Substitutions in a minibinder against single-stranded DNA-binding protein

The target, single-stranded DNA-binding protein: MNKIAATGRVVADAELRFTAAGDPIASFRLASDVGFGDKKTTNWFACQIWGKRGEALAPHLTKGQQVTVFGQLTLREWTNKDGVKAISPDIRVDEIELQGGKQSTAPAKDGGSAPFHVTDEMIPF

The starting minibinder, 71 residues long: SRLTAAEAAAEFEAILEENPDAGAPLPADYFDMDPEDILSYFKQNAGQGGEEDREGARVMLDFLRELAERQ

Structure prediction before any mutation:
């Protein structure tokens, strides 16, 4: 059992899907910076919000929206189709706060420092 | 060569037909995964899970079918 808190920005508009039973699942990727300057790194969390709250929040979880999520972290280990081992940091969100304003500079400053932390290439440790 | 979305969906569905109670936790980034990786993840993590895991498997299959329709 753990509890993670992470602050960051929504990378792309959240995906909203429904189970066969009709239960909503909002899914999105969170870019969370750690450190500063040339030692800054970005952690790419995969987040999901189950249930009616996820459905209500999904229209507001748009690209650039700044959020803080609270939930359980799972480091999902698996081997991809090429035999490469991957670890994906998944957060099952139990509480989320949408913070004022989006990070408005993200589209113009897409220098490639953010998208390359796609979870399918994460290294263990 | 990589499996297409249609091929991955067919194989995924065949597993569920043989194992109706099979499930796995829905990857939070499933929407960014290639079809073959979704299938590989499911094969590696599928088991007799609870209702939530069975729902996760259905969501993965439905997503693969949606991708296959975008030919």
């Amino acid at each position: 059992m753990n509890k993670i808190a992470a602050t960051g920005r929504v990378v792309a508009d959240a995906e909203l899907r429904f189970t066969a039973a009709g239960d909503p699942i909002a899914s999105f990727r969170l870019a969370s910076d750690v450190g500063f300057g040339d030692k800054k790194t970005t952690n790419w969390f995969a987040c999901q919000i189950w249930g009616k709250r996820g459905e209500a929040l999904a229209p507001h979880l748009t690209k650039g929206q700044q959020v803080t999520v609270f939930g359980q972290l799972t480091l999902r280990e698996w081997t991809n189709k090429d035999g490469v081992k991957a670890i994906s940091p998944d957060i099952r969100v139990d509480e989320i706060e949408l913070q004022g304003g989006k990070q408005s500079t993200a589209p113009a400053k897409d220098g490639g420092s953010a998208p390359f932390h796609v979870t399918d290439e994460m290294i263990p440790f | 060569s990589r499996l297409t979305a249609a091929e991955a969906a067919a194989e995924f569905e065949a597993i569920l037909e043989e194992n109706p109670d099979a499930g796995a936790p829905l990857p939070a980034d499933y929407f960014d995964m290639d079809p073959e990786d979704i299938l590989s993840y499911f094969k590696q993590n599928a088991g007799q899970g609870g209702e939530e895991d069975r729902e996760g498997a259905r969501v993965m299959l439905d997503f693969l079918r949606e991708l296959a329709e975008r030919q």

The site lies mostly on target strands, which present positive Arg17, Arg29 and Arg76 and aromatic Trp50 and Trp78; a target loop adds Lys81. The binder meets this surface with a loop around positions 26 to 33 and with its second and third helices.

All structures and binding outcomes here are computed, not measured. Each variant makes substitutions in the incumbent, the best binder so far, and is compared with it.

1. What follows from Asp34 to Val with Glu36 to Arg? Loop residue Asp34 has no steady partner, while Glu36, in helix 2, lies against target Lys81. Result: Predicted binding is much weaker, with no reliable bound arrangement. Arginine may repel the lysine, though valine could also contribute.

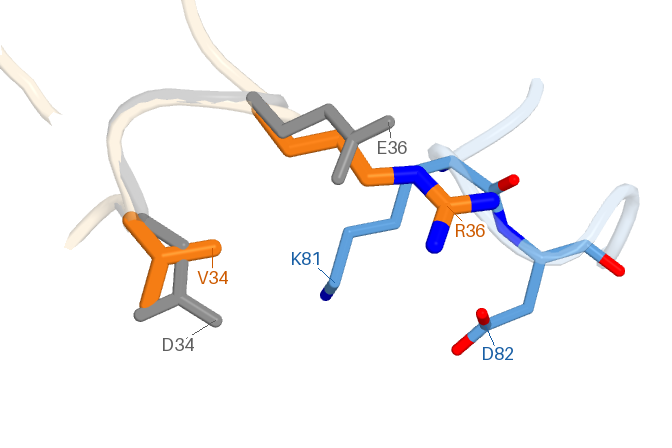
Glu36 to Arg and Asp34 to Val, overlaid on the incumbent's pose near target Lys81 and Asp82, with old side chains gray, new ones orange and target residues blue. Throughout, dashed lines are the polar contacts of just the one model drawn; the text follows the consensus of the predictions, so the two can differ.

2. What about Ala28 to Gly with Val59 to Ile? In the loop, Ala28 touches target Ala46, Cys47, Gln48 and Asp90; in helix 3, Val59 touches target Thr19. Result: The pair is predicted to stabilize the complex and becomes the incumbent. Gly28 loses the packing but keeps a backbone hydrogen bond to target Asp90, and Ile59 meets target Arg17. Binder Pro27 gains a backbone hydrogen bond to target Gln48, so glycine may let the loop settle differently.

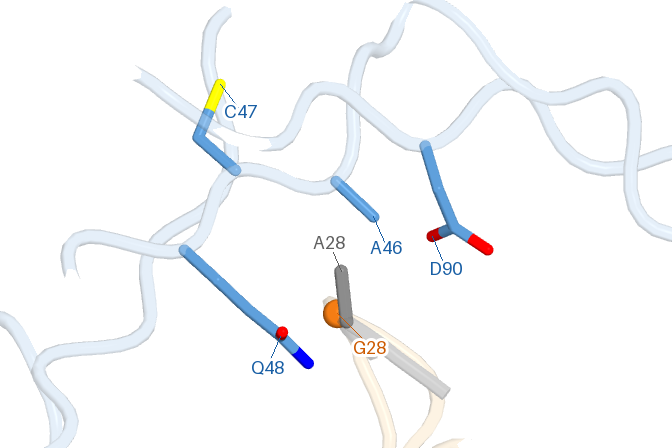
Ala28 to Gly beside target Ala46, Cys47, Gln48 and Asp90.

3. How does Phe31 to Ala fare with Phe63 to Tyr? The loop's Phe31 rests on target Glu15, Ser27 and Phe28; Phe63, in helix 3, only grazes target Arg17. Result: A large destabilization is predicted, and placement becomes uncertain. Losing the well-packed ring at 31 is a plausible cause.

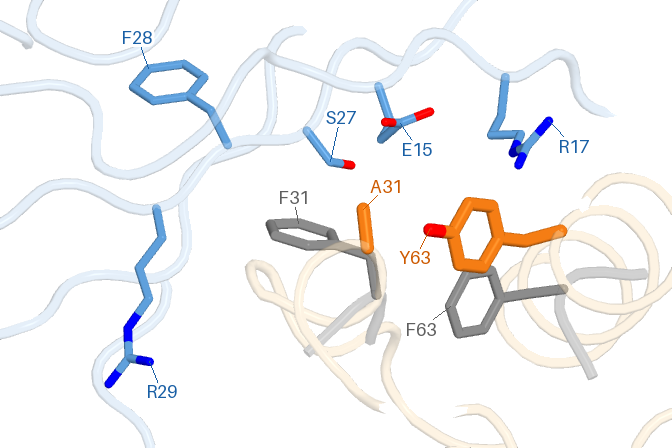
Phe31 to Ala and Phe63 to Tyr, with target Glu15, Arg17, Ser27 and Phe28.

4. What happens with Tyr30 to Ile and Glu55 to Asp? Loop residue Tyr30 hydrogen-bonds to target Arg17. Glu55, in helix 3, touches target Thr19 and hydrogen-bonds to the backbone of target Ala20. Result: Predicted binding weakens greatly, leaving no dependable structure. Isoleucine lacks the ring, and the shorter aspartate may not reach the target backbone.

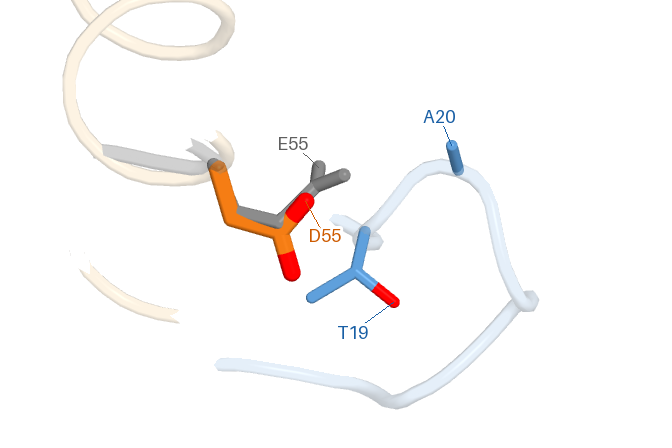
Glu55 to Asp, overlaid on the incumbent's pose near target Thr19 and Ala20.

5. And Gly28 to Glu with Asp37 to Leu? The glycine's backbone bonds to target Asp90, and Asp37, in helix 2, lies on target Trp78. Result: These are predicted to destabilize the complex severely, and its geometry is unresolved. Glutamate may crowd the loop and repel target Asp90.

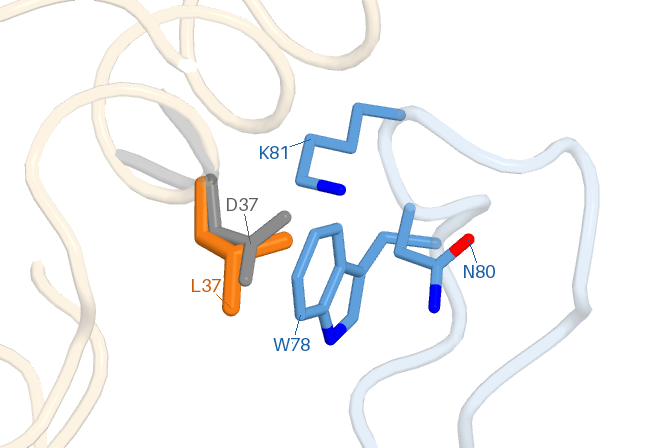
Asp37 to Leu, overlaid near target Trp78, Asn80 and Lys81.

6. What if Asp37 to Leu accompanies Glu55 to Gln instead? The first acid contacts target Trp78, the second target Thr19 and Ala20. Result: Predicted binding is again far weaker, without a trustworthy pose. The shared leucine is suspect, but neither variant isolates it.

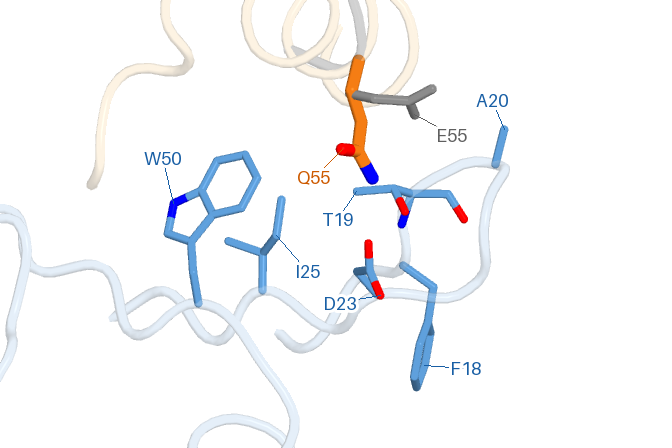
Glu55 to Gln, overlaid near target Thr19, Ala20 and Asp23.

7. What comes of the loop substitutions Arg2 to His and Asp32 to Ile? Arg2 brushes target Lys81, while Asp32 lies against target Arg29 and forms a salt bridge with it. Result: Predicted binding is stronger, and both are carried forward. His2 has no steady contact; Ile32 loses the bridge but still touches target Arg29, perhaps favoring its hydrocarbon stem. Binder Gly28 now bonds backbone to backbone with target Phe28, while the backbone bonds from binder Pro27 to target Gln48 and from Gly28 to target Asp90 disappear.

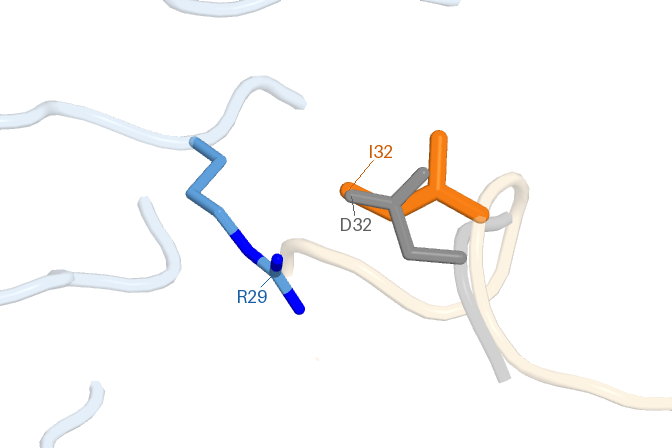
Asp32 to Ile beside target Arg29.

8. How do Asp37 to Trp and Glu55 to His compare? Asp37 now touches target Trp78 and holds target Lys81 through a salt bridge and a hydrogen bond to its backbone; Glu55 still meets target Thr19 and Ala20. Result: Predicted binding is much weaker, and the binder cannot be placed reliably. Rings may be poor replacements for these hydrogen-bonding acids.

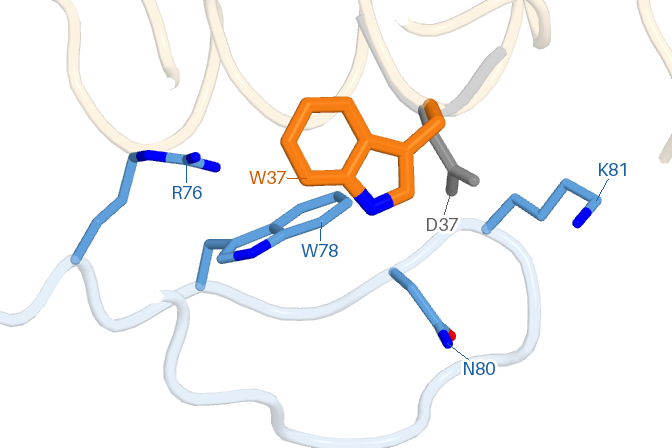
Asp37 to Trp, overlaid near target Arg76, Trp78 and Lys81.

9. What do Gly28 to Phe and Arg58 to Asp do? Gly28 pairs with the backbone of target Phe28. Arg58, in helix 3, bonds to the backbone of target Phe18 and touches target Thr19. Result: The complex is predicted to be greatly destabilized, with no clear pose. The loop may lack room for a ring, and aspartate cannot donate arginine's hydrogen bond.

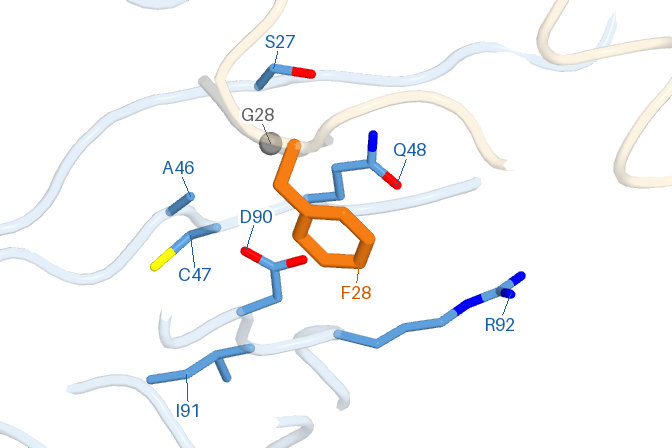
Gly28 to Phe among target Ala46, Cys47, Gln48 and Asp90.

10. What about Ser1 to Arg with Glu55 to Lys? The terminal serine has no steady contact; Glu55 engages target Thr19 and Ala20. Result: Predicted binding is far weaker. Arg1 finds no lasting partner. Lys55 stays on target Thr19 and gains a salt bridge to target Asp23, but the bond to target Ala20 goes, as do those from binder Gly28 and Arg58 to the target backbone. The new charge pair apparently cannot repay these losses.

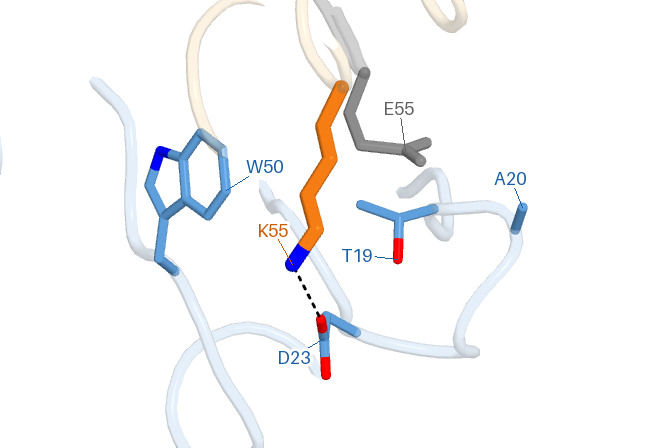
Glu55 to Lys beside target Thr19, Ala20, Asp23 and Trp50.

11. Where do Tyr30 to Arg and Glu55 to Ala lead? Tyr30 bonds to target Arg17 and touches target Ser27; Glu55 contacts target Thr19 and Ala20. Result: A large destabilization is predicted, with no contacts that can be trusted. Alanine cannot make glutamate's hydrogen bond, and arginine may be repelled by the target's arginines.

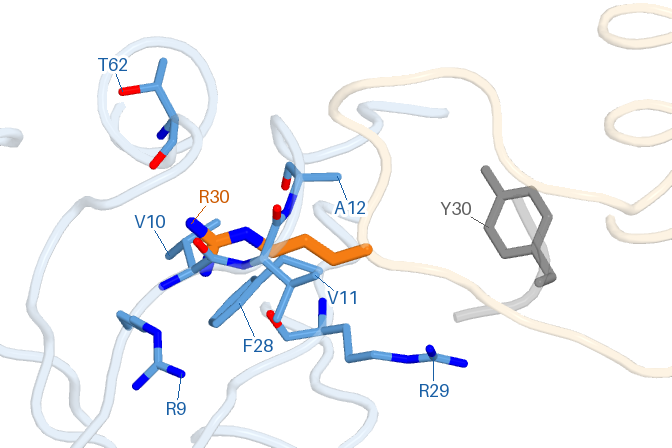
Tyr30 to Arg, overlaid near target Arg9, Phe28 and Arg29.

12. What is the effect of Glu36 to Gln with Phe63 to Leu? Glu36 lies on target Lys81, and Phe63 skims target Arg17. Result: Predicted binding weakens sharply, and the arrangement is uncertain. Losing negative charge beside the lysine may matter, or leucine may disturb the binder's own packing.

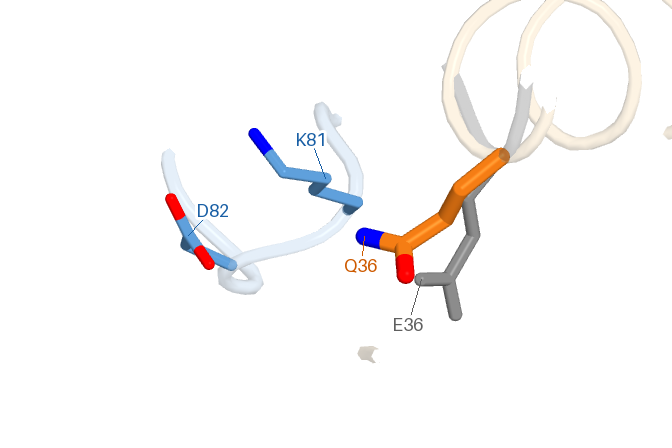
Glu36 to Gln, overlaid near target Lys81 and Asp82.

13. How does the loop respond to Phe31 to Leu and Met33 to Arg? Phe31 covers target Glu15, Ser27 and Phe28, and Met33 touches target Trp78. Result: The pair is predicted to destabilize the complex greatly, and no credible pose emerges. Leucine lacks the flat aromatic face, and arginine may suit the tryptophan's positive surroundings poorly.

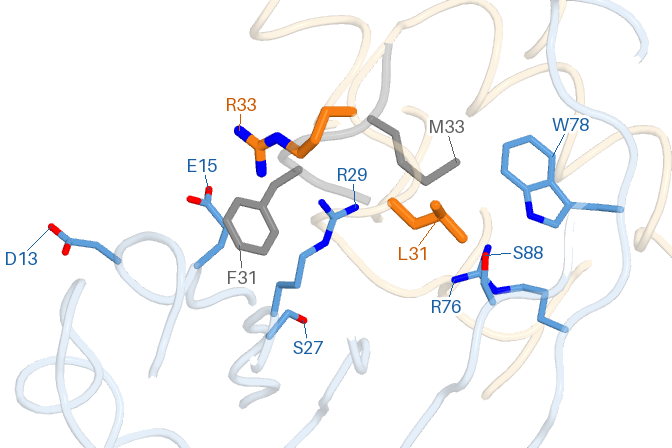
Phe31 to Leu and Met33 to Arg, overlaid near target Glu15, Ser27, Arg76 and Trp78.

14. And Phe31 to Leu with Phe63 to Tyr? The first ring sits on target Glu15, Ser27 and Phe28; the second scarcely reaches target Arg17. Result: Predicted binding is much weaker, with placement unresolved. Replacement of Phe31 is common to variants 3, 13 and 14, suggesting that its ring matters.

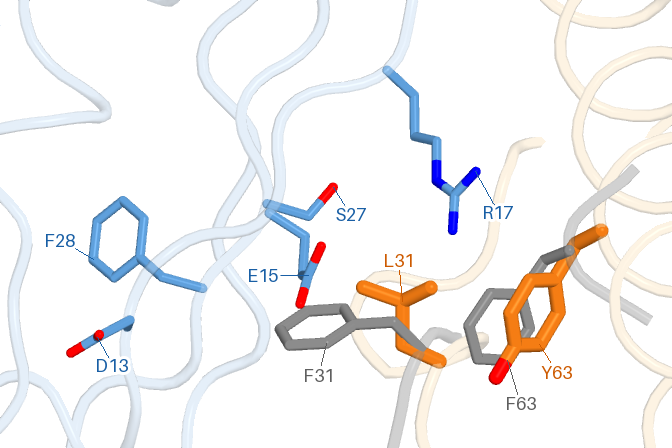
Phe31 to Leu and Phe63 to Tyr, with target Glu15, Arg17, Ser27 and Phe28.

15. What follows from Glu36 to Lys with Ile59 to Gln? Glu36 contacts target Lys81, and Ile59 contacts target Arg17. Result: Strong destabilization is predicted, without a dependable structure. Another loss of the acid at 36 may contribute, as may a polar group at 59.

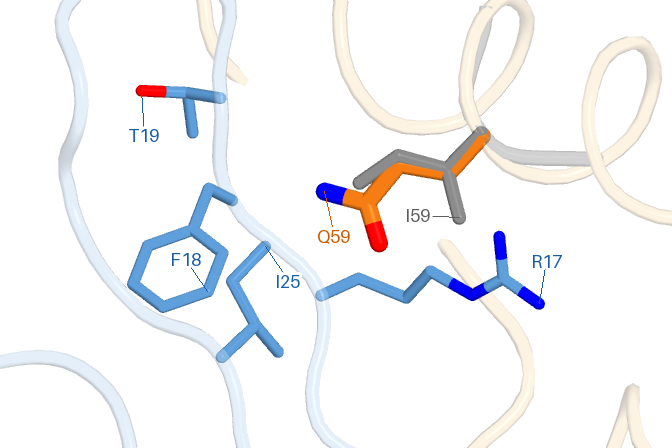
Ile59 to Gln, overlaid near target Arg17, Phe18, Thr19 and Ile25.

16. What about Pro27 to Arg with Tyr41 to Asp? The loop's Pro27 touches target Arg76, and Tyr41, in helix 2, rests on target Arg76 and Trp78. Result: Predicted binding is much stronger, making this the incumbent. Asp41 forms a salt bridge with target Arg76 and still touches target Trp78. Arg27 lies against both and hydrogen-bonds to target Ser88, despite the like charges of target Arg29 and Arg76. These gains seem to outweigh losing binder Asp29's bridge to target Arg76 and binder Tyr30's bond to target Arg17.

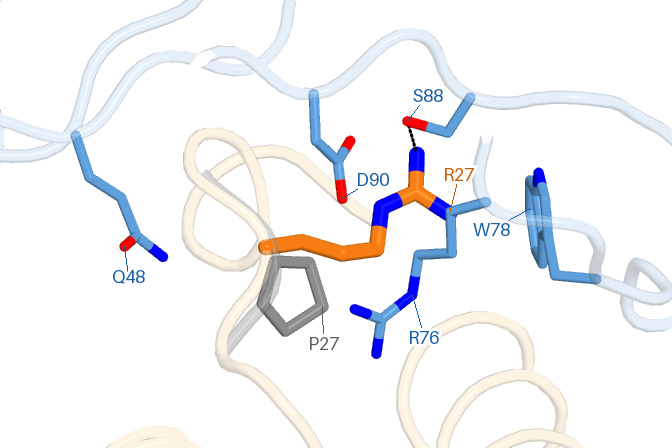
Pro27 to Arg among target Arg76, Trp78, Ser88 and Asp90.

17. What happens with Arg27 to Pro and Glu55 to Asp? Arg27 contacts target Arg76, Trp78 and Ser88; Glu55 contacts target Thr19 and Ala20. Result: Predicted binding is weaker, so the incumbent stays. Pro27 keeps only target Arg76, and Asp55 only target Thr19. Each position loses a hydrogen bond, so either could be responsible.

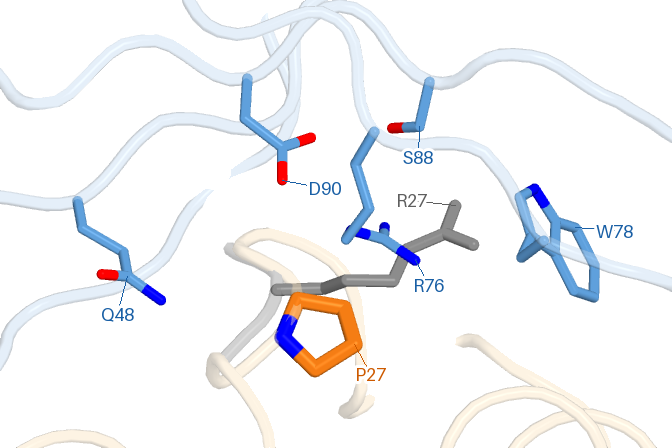
Arg27 to Pro beside target Arg76, Trp78 and Ser88.

18. How do Asp29 to Tyr and Arg58 to Trp fare? Loop residue Asp29 forms a salt bridge with target Arg29 and touches target Ala46; Arg58 meets target Phe18 and Thr19. Result: They are predicted to destabilize the complex severely, leaving its geometry uncertain. Trading polar contacts for bulky rings is a possible cause.

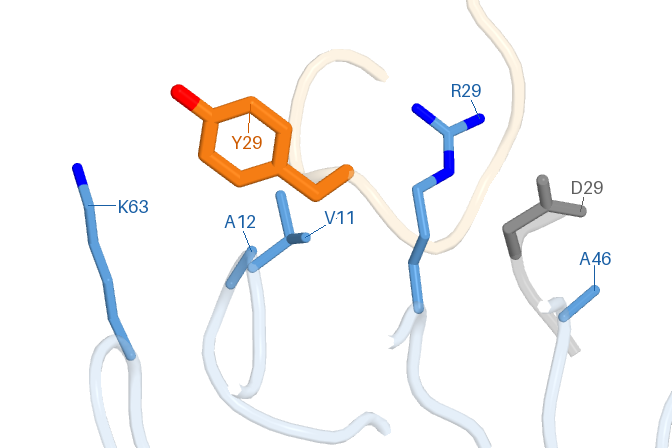
Asp29 to Tyr, overlaid near target Arg29, Ala46 and Lys63.

The best design is variant 16, with a confidently modelled interface and much stronger predicted binding than the start. It carries Arg2 to His, Pro27 to Arg, Ala28 to Gly, Asp32 to Ile, Tyr41 to Asp and Val59 to Ile.

Its sequence: SHLTAAEAAAEFEAILEENPDAGAPLRGDYFIMDPEDILSDFKQNAGQGGEEDREGARIMLDFLRELAERQ

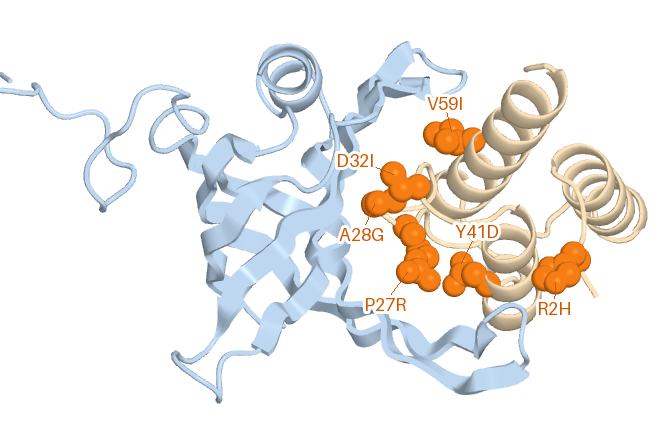
The final complex, with the target pale blue, the binder pale orange and side chains that differ from the start as orange spheres.

What, then, does this target want? Substitutions come in pairs here, so preferences at single positions are inferences. In the binder's loop, the predictions favor arginine at 27 against target Arg76 and Trp78, glycine at 28 for close backbone approach, and an aromatic ring at 31. An acid at 29 and a nonpolar side chain at 32 share target Arg29.

In helix 2, they favor acids at 36 and 37 beside target Lys81, and at 41 facing target Arg76. In helix 3, they favor Glu55 and Arg58, long enough to hydrogen-bond to the target backbone, and Ile59 against target Arg17. They argue against bulk at 28, smaller side chains at 31, removing the acids at 36 and 37, and replacing Glu55, even with a shorter acid or a lysine that gains a salt bridge.